Side-chain changes in a nanobody modelled against a putative angiotensin-converting enzyme 2

Target, from Pentapetalae, possibly a single domain: MGEPSSSSSSSSASYIHMVQHLIEKCLIFHMTKEECMEALSKHANIKPVITSTVWKELEKENKEFFEAYAKSKSKDERMSEEETNQMLQKIISDSSKGSTND

Starting nanobody (VHH): EVQLQASGGGLVQAGGSLRLSCAASRSDIVFTTMGWYRQAPGKQRELVASISYGGTTNYPDSVKGRFAISRDNAENTVYLQMNSLKPEDTAVYYCNTKALFYGEFWGQGTQVTVSS

Co-folded model of the target and the binder:
């Protein structure tokens, strides 16, 4: 029961919420939109167009936040690609198991 | 669950100062807006100060120039410096945060009492 279900075939809203959750983690680690698109494509099999679409909707609803976010950069606070991979693998793994109620 | 821990209230004489702080329990959530509200007995809760992620502040006229809000994004903590306090500032002060995906969260409040 810890295996991922085919929830994408049963609920697109659930899939979008997962994408939003992953984007939030990318924001915490100061990733750009492009870095986020690449990371989610590489490590979560999310097509970049989906990530971009969700990101754009978030920008539209939170314009001031994303404007400040784009200006608020610190290389010391940004994760390396290796750290990003580890974080995403953990989140994806936890999502698969956390959705079941053991 | 986001828990907001507010502190710094107390009893102070008119003309005095207090500094409130509020820390969110979660570092894994993005907060877009943080702020302080207050509510005196029998009155509606009112905004005291808000601060955006990028540092844009907003104050009602009743506290403008006397109160200053700031935030620490790394610690998910918001501060309110209250100067030149007046008896009409007496209220329970609540911190409030808005998360990017999780809506709005409120702290339990801290009492501020300004004696004349």
């Amino acid at each position: 029961m810890g295996e991922p279900s085919s929830s994408s075939s049963s609920s697109s809203a659930s899939y979008i919420h997962m994408v939003q959750h992953l984007i939030e983690k990318c924001l915490i680690f100061h990733m750009t939109k492009e870095e986020c698109m690449e990371a989610l494509s590489k490590h979560a099999n999310i097509k970049p167009v989906i990530t971009s679409t969700v990101w754009k909707e978030l920008e539209k609803e939170n314009k001031e936040f994303f404007e400040a976010y784009a200006k608020s950069k610190s290389k010391d606070e940004r994760m390396s690609e290796e750290e990003t991979n580890q974080m995403l693998q953990k989140i994806i793994s936890d999502s698969s198991k956390g959705s079941t109620n053991d | 669950e986001v828990q907001l821990q507010a502190s710094g209230g107390g009893l102070v004489q008119a003309g005095g100062s207090l500094r409130l702080s509020c820390a969110a329990s979660r570092s894994d959530i993005v907060f877009t807006t943080m702020g302080w509200y207050r509510q005196a007995p029998g009155k509606q809760r009112e905004l005291v100060a808000s601060i955006s992620y990028g540092g844009t502040t907003n104050y009602p006229d009743s506290v403008k120039g006397r109160f200053a809000i700031s935030r620490d994004n790394a610690e998910n903590t918001v501060y309110l410096q209250m100067n030149s306090l007046k008896p009409e500032d007496t209220a329970v002060y609540y911190c409030n945060t808005k998360a990017l995906f999780y809506g709005e969260f409120w702290g339990q409040g801290t009492q501020v009492t300004v004696s004349s």

The target site comprised helical residues Gln20, His21, Glu24, Lys25, Leu27, Ile28, Leu58, Glu64, Phe65, Phe66, Ala68, Tyr69 and Ser72, with His30 and Asn62 in loops. Numbering is sequential along each chain and follows no antibody scheme. All structures and binding outcomes were computed, not measured. Each candidate was made from, and compared with, the best design so far (the incumbent), and every change was in the nanobody.

1. D28T changed a CDR1 aspartate that formed a salt bridge and a backbone hydrogen bond with target Lys25. The candidate ranked worse. It could not be placed reliably on the target, perhaps because neutral threonine cannot pair with the lysine's charge.

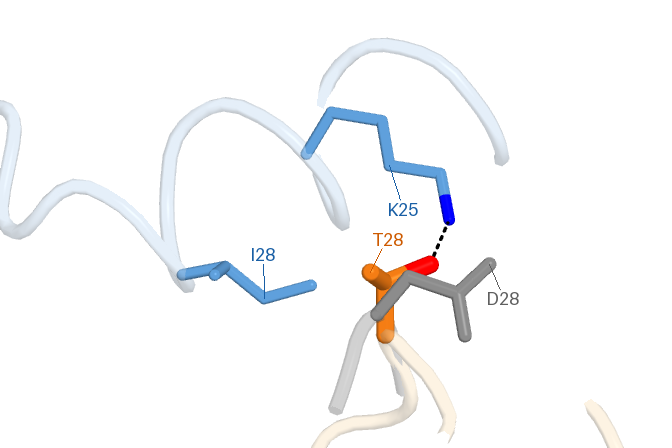
D28T with target Lys25 and Ile28; in close-ups the old side chain is gray, the new one orange and target residues blue. The close-ups each come from a single predicted structure, whose polar contacts are dashed; the text goes by what most predictions agree on, which may be fewer bonds.

2. S52F+Y53F+F101L+Y102L altered CDR2 and CDR3. Ser52 and Tyr102 had hydrogen-bonded to target Glu64 and Glu24, respectively, while Tyr53 rested on target Phe65, and Phe101 on Gln20, Glu24 and Leu58. Binding was predicted to diminish. The pose was uncertain; losing the hydroxyls that faced the glutamates may have contributed, but no single change could be blamed.

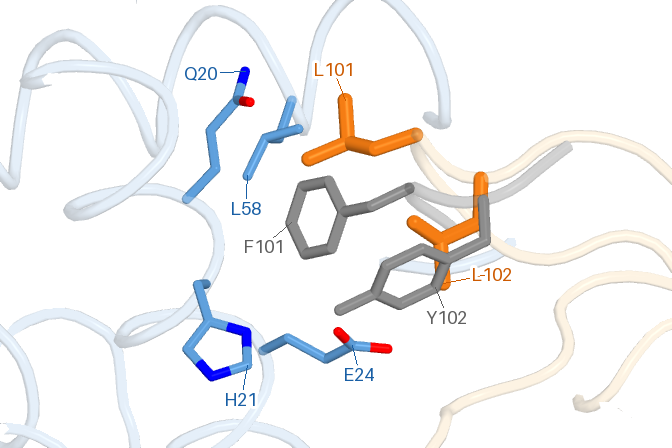
F101L and Y102L, overlaid on the earlier pose, with target Gln20, His21, Glu24 and Leu58.

3. L100N replaced the CDR3 leucine lying against target Asn62. This was inferior by the score. No dependable pose emerged, suggesting that leucine's nonpolar bulk suited this spot better than a small amide, despite the polar partner.

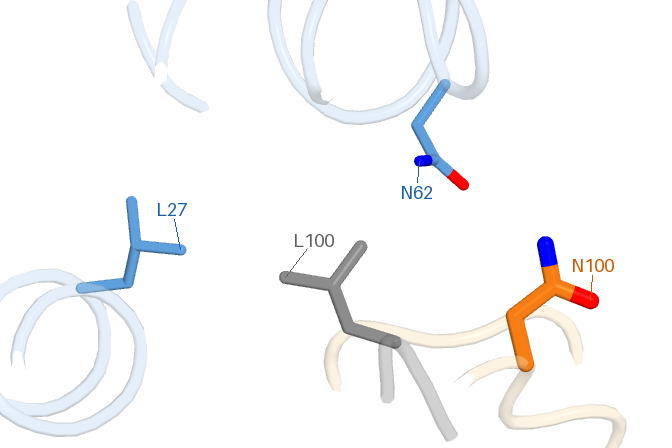
L100N, overlaid on the earlier pose, with target Leu27 and Asn62.

4. F101L alone removed the CDR3 ring that touched target Gln20, Glu24 and Leu58. The candidate was predicted to bind far better and became the incumbent. Leu101 met Gln20, His21 and Glu24, and neighbouring nanobody Tyr102 now leaned on His21. The smaller side chain probably let the loop settle against this helix. Candidate 2 had included the same change, so its companions there presumably masked the benefit.

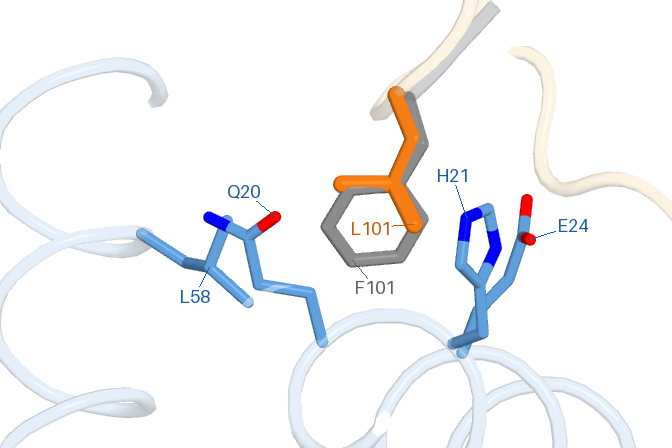
F101L with target Gln20, His21, Glu24 and Leu58.

5. D28N+V30F+L101I+Y102L involved Asp28, paired with target Lys25, and CDR1 Val30, which nestled among target Glu24, Leu27, Ile28 and Phe65 and hydrogen-bonded to Glu24 through the backbone. Leu101 lay along target Gln20, His21 and Glu24, and Tyr102 hydrogen-bonded to His21. The combination ranked far worse. Its placement was unresolved, with the lost charge and crowding at position 30 both plausible causes.

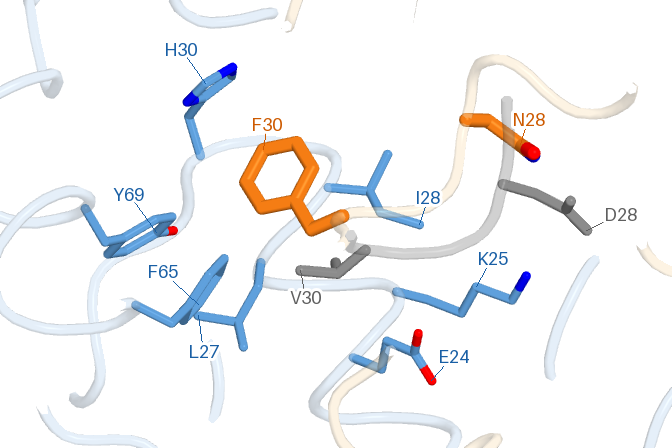
V30F and D28N with target residues including Glu24, Lys25, Leu27, Ile28 and Phe65.

6. Y53I exchanged the CDR2 tyrosine, now resting on target Phe65 and Tyr69, for a branched aliphatic residue. It was expected to hurt binding greatly. Ile53 retained only Phe65, and nanobody Tyr102 no longer lay against target His21. A broad ring apparently covered this aromatic patch better than a compact hydrophobic group.

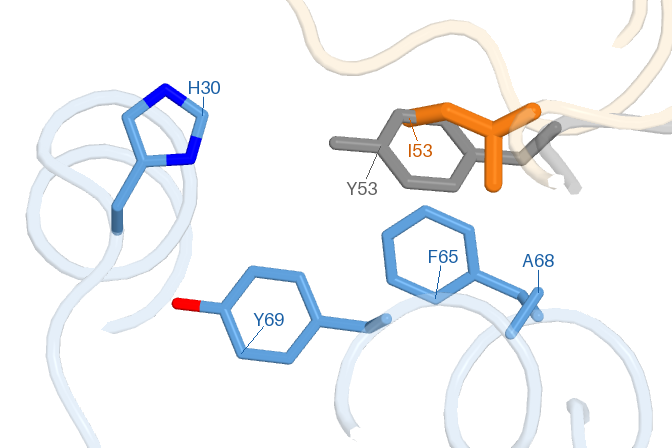
Y53I with target His30, Phe65, Ala68 and Tyr69.

7. D28I+V30L+T32V+Y53Q changed the partner of target Lys25 and all three residues gathered on target Phe65: Val30, Thr32 and Tyr53. The result was far inferior by the score. The model gave no trustworthy arrangement, possibly because the salt bridge and the aromatic cover were removed together.

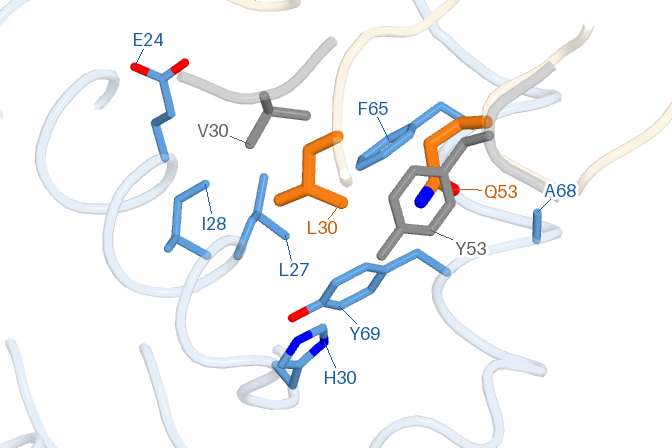
V30L and Y53Q, overlaid on the earlier pose, with target residues including Leu27, Ile28, Phe65 and Tyr69.

8. L100R put a long, positive side chain where leucine touched target Asn62. Much worse binding was predicted. As with asparagine, the pose was uncertain. Both results suggested that this position preferred a nonpolar residue.

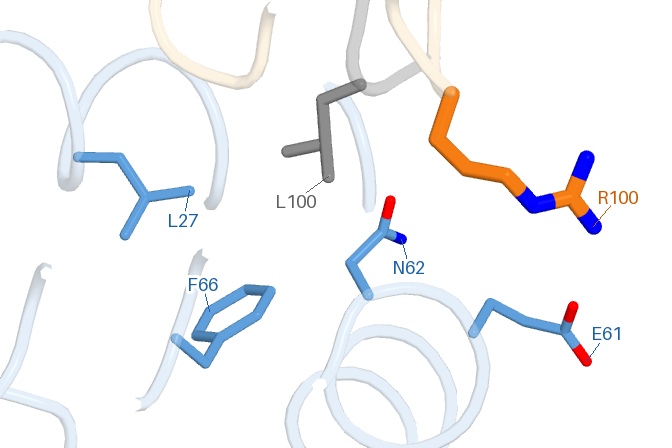
L100R, overlaid on the earlier pose, with target Leu27, Glu61, Asn62 and Phe66.

9. Y102K replaced the CDR3 tyrosine that lay against target His21 and hydrogen-bonded to it. The candidate ranked about level with the incumbent, which was kept. Lys102 found no lasting partner, and nanobody Tyr53 lost touch with target Tyr69. Those contacts therefore appeared dispensable, implying that isoleucine's penalty at position 53 owed more to its fit on Phe65.

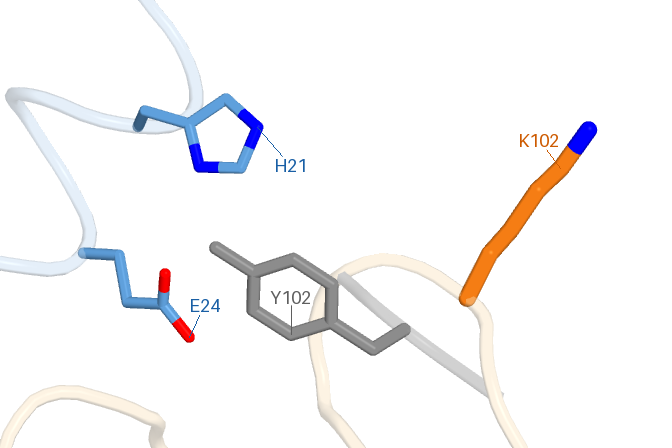
Y102K with target His21 and Glu24.

10. T33E introduced a negative charge at a CDR1 position with no persistent target contact. It was predicted to boost binding and was carried forward with F101L. Glu33 also stayed clear of the target, although nanobody Tyr102 gained packing against target Glu24. An indirect effect on the loops was possible, but the contacts did not explain the gain.

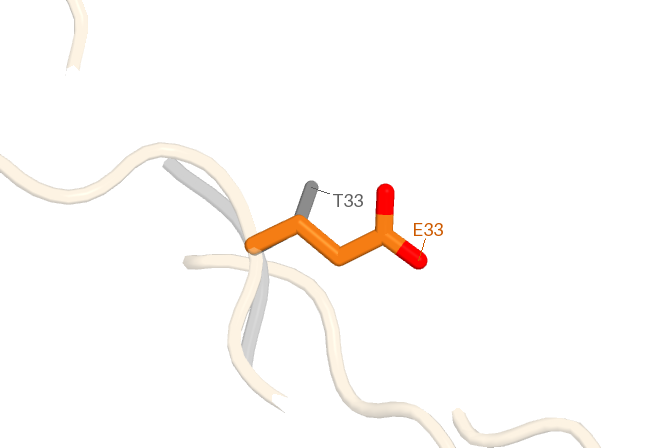
T33E, with no target residue close enough to be drawn.

11. S27Y+V30M+T32W+Y53M enlarged three CDR1 residues and removed the CDR2 ring. Ser27 had only grazed target Ile28, whereas Val30, Thr32 and Tyr53 all touched target Phe65. The candidate ranked much worse. No convincing complex formed in the model; overcrowding around Phe65 was one possibility, though the changes were not separated.

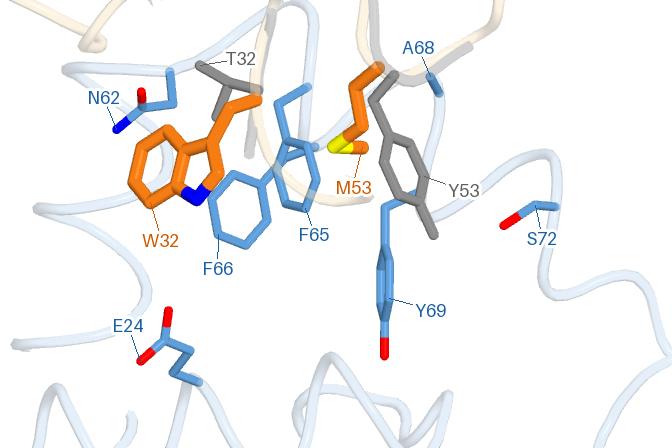
T32W and Y53M, overlaid on the earlier pose, with target residues including Phe65, Phe66, Ala68 and Tyr69.

12. D28V placed a nonpolar residue where aspartate paired with target Lys25. This was expected to hurt binding. Val28 kept the backbone hydrogen bond but lost the salt bridge, and even the easing of a close like-charge approach between nanobody Arg26 and Lys25 did not compensate. Together with D28T, this pointed to the negative charge as the useful feature.

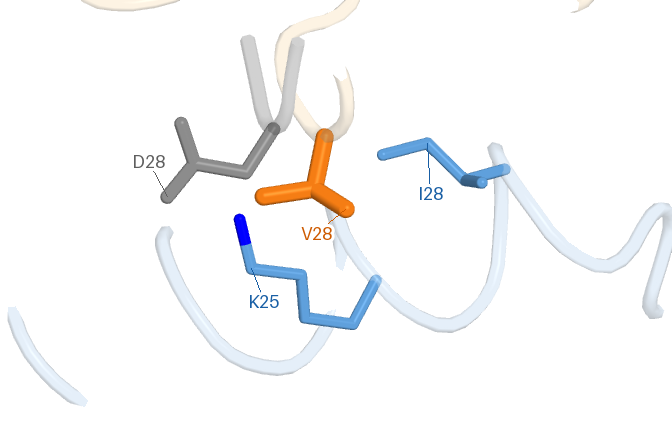
D28V with target Lys25 and Ile28.

13. V30T swapped one methyl group for a hydroxyl in the valine then touching target Glu24 and Phe65, with a backbone hydrogen bond to Glu24. The candidate was predicted to bind far worse. Its pose could not be established. Because the two residues are nearly the same shape, the likely cost was placing a polar group against a largely hydrophobic patch.

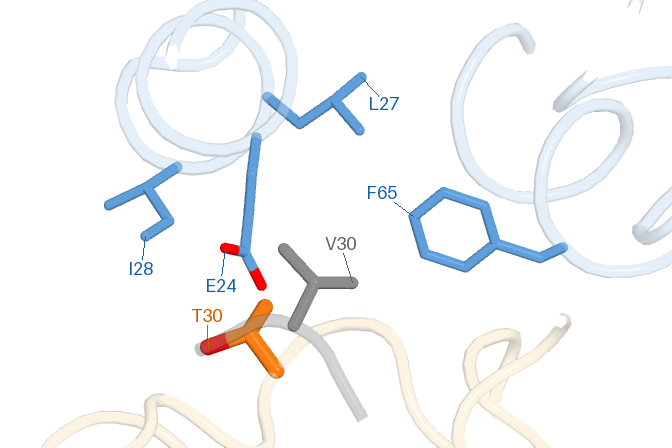
V30T, overlaid on the earlier pose, with target Glu24, Leu27, Ile28 and Phe65.

14. D28F+I29N+G54I+L101E spanned all three loops. Asp28 had paired with target Lys25, Ile29 had brushed target Glu24 and Ile28, and Gly54 had skimmed target Ala68. Leu101 by now contacted target Gln20, His21, Glu24 and Leu58. The set was greatly inferior by the score. No reliable pose was found; repulsion between the new glutamate and Glu24 may have added to the loss of the salt bridge.

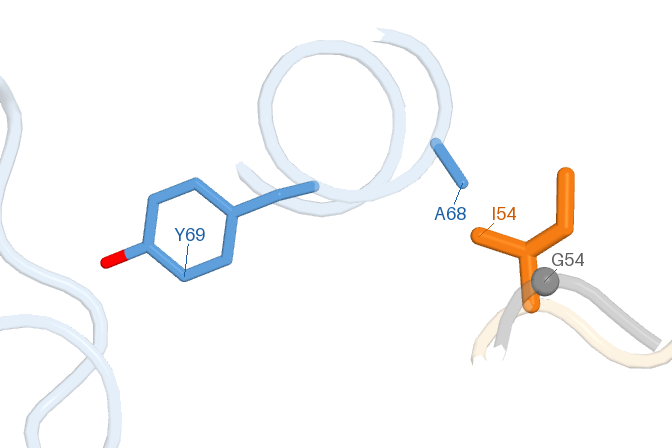
G54I, overlaid on the earlier pose, with target Ala68 and Tyr69.

15. Y53D substituted a short acid for the ring on target Phe65 and Tyr69. It was predicted to diminish binding sharply. The nanobody's position became uncertain. Like isoleucine, aspartate lacked a flat aromatic face, and it probably paid a further penalty for bringing charge to a nonpolar surface.

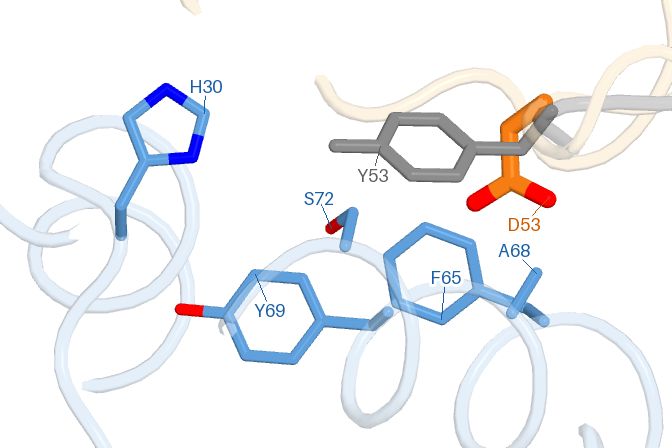
Y53D, overlaid on the earlier pose, with target His30, Phe65, Ala68, Tyr69 and Ser72.

16. S52T added a methyl group to a CDR2 serine that no longer held a consistent target contact. The ranking was essentially unchanged, and the incumbent stayed. Thr52 reached target Glu64, and nanobody Tyr53 additionally touched target Ala68. These extra contacts were apparently too modest to matter alone.

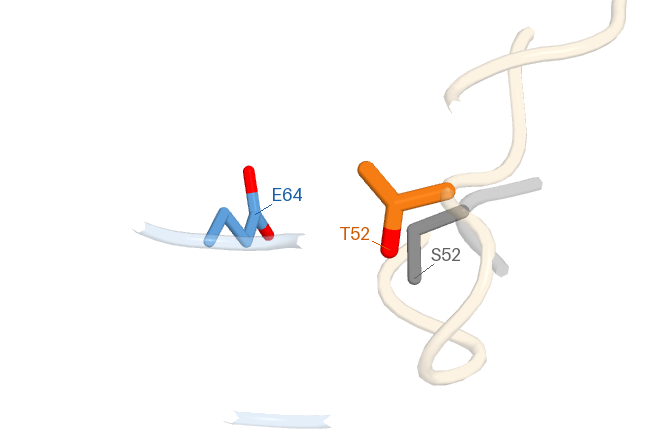
S52T with target Glu64.

17. F31I+S52T+A99S+Y102H changed three residues without stable target contacts, Phe31, Ser52 and Ala99, along with Tyr102, which now lay against and hydrogen-bonded to both target His21 and Glu24. The candidate was superior by the score and became the incumbent. Thr52 packed against target Glu64 and hydrogen-bonded to it, His102 kept a hydrogen bond to Glu24, and Ile31 and Ser99 made no lasting target contact. Nanobody Val30 regained target Leu27, and Tyr53 reached target Ala68. Slightly reshaped loops may have improved the fit, but no change could be credited individually, and S52T alone had been neutral.

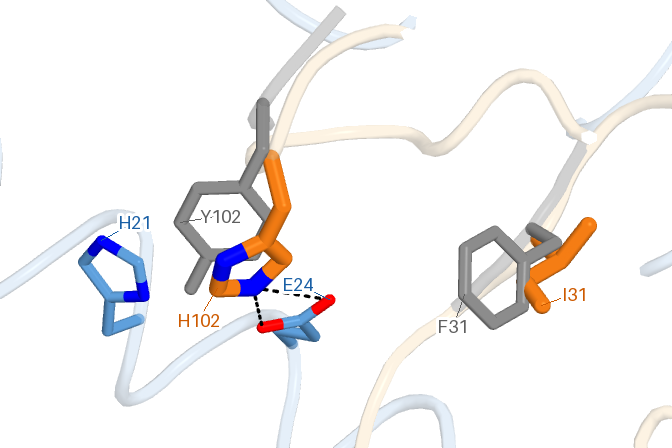
Y102H and F31I with target His21 and Glu24.

The best design overall was candidate 17, carrying F31I+T33E+S52T+A99S+F101L+Y102H. It ranked far better than the starting nanobody, and its interface was predicted with confidence.

Final sequence: EVQLQASGGGLVQAGGSLRLSCAASRSDIVITEMGWYRQAPGKQRELVASITYGGTTNYPDSVKGRFAISRDNAENTVYLQMNSLKPEDTAVYYCNTKSLLHGEFWGQGTQVTVSS

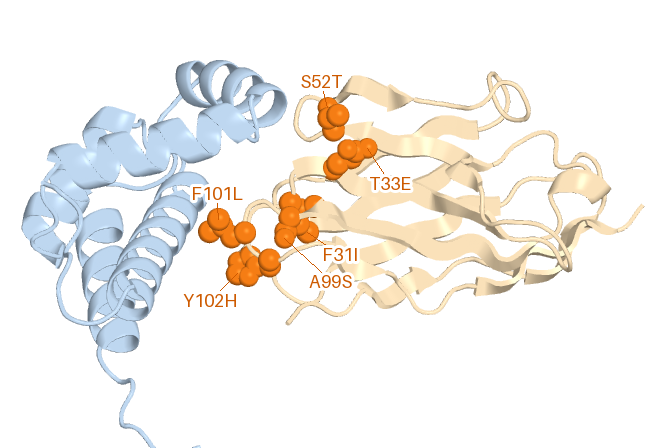
The whole final complex, with the target pale blue, the nanobody pale orange and side chains that differ from the start as orange spheres.

Against this target, the predictions favored a nonpolar centre with polar contacts around it. The centre was target Phe65, met by nanobody Val30, Thr32 and Tyr53. Position 30 suited a compact hydrophobic residue that also reached target Leu27 and Ile28, and position 53 suited tyrosine's aromatic ring. In CDR3, leucine was preferred at position 100, against target Asn62, and outranked phenylalanine at 101, along target Gln20, His21 and Glu24. Position 28 called for an acid opposite target Lys25.

Positions 52 and 102 were more forgiving, ending with hydrogen bonds to target Glu64 and Glu24, respectively, and Glu33 was favored without direct contact. The predictions argued against neutralising Asp28, placing polar residues at 30 or 100, and removing the ring at 53. Bulkier residues at 30 and 32 appeared only in poorly ranked combinations, so the evidence against them was weaker.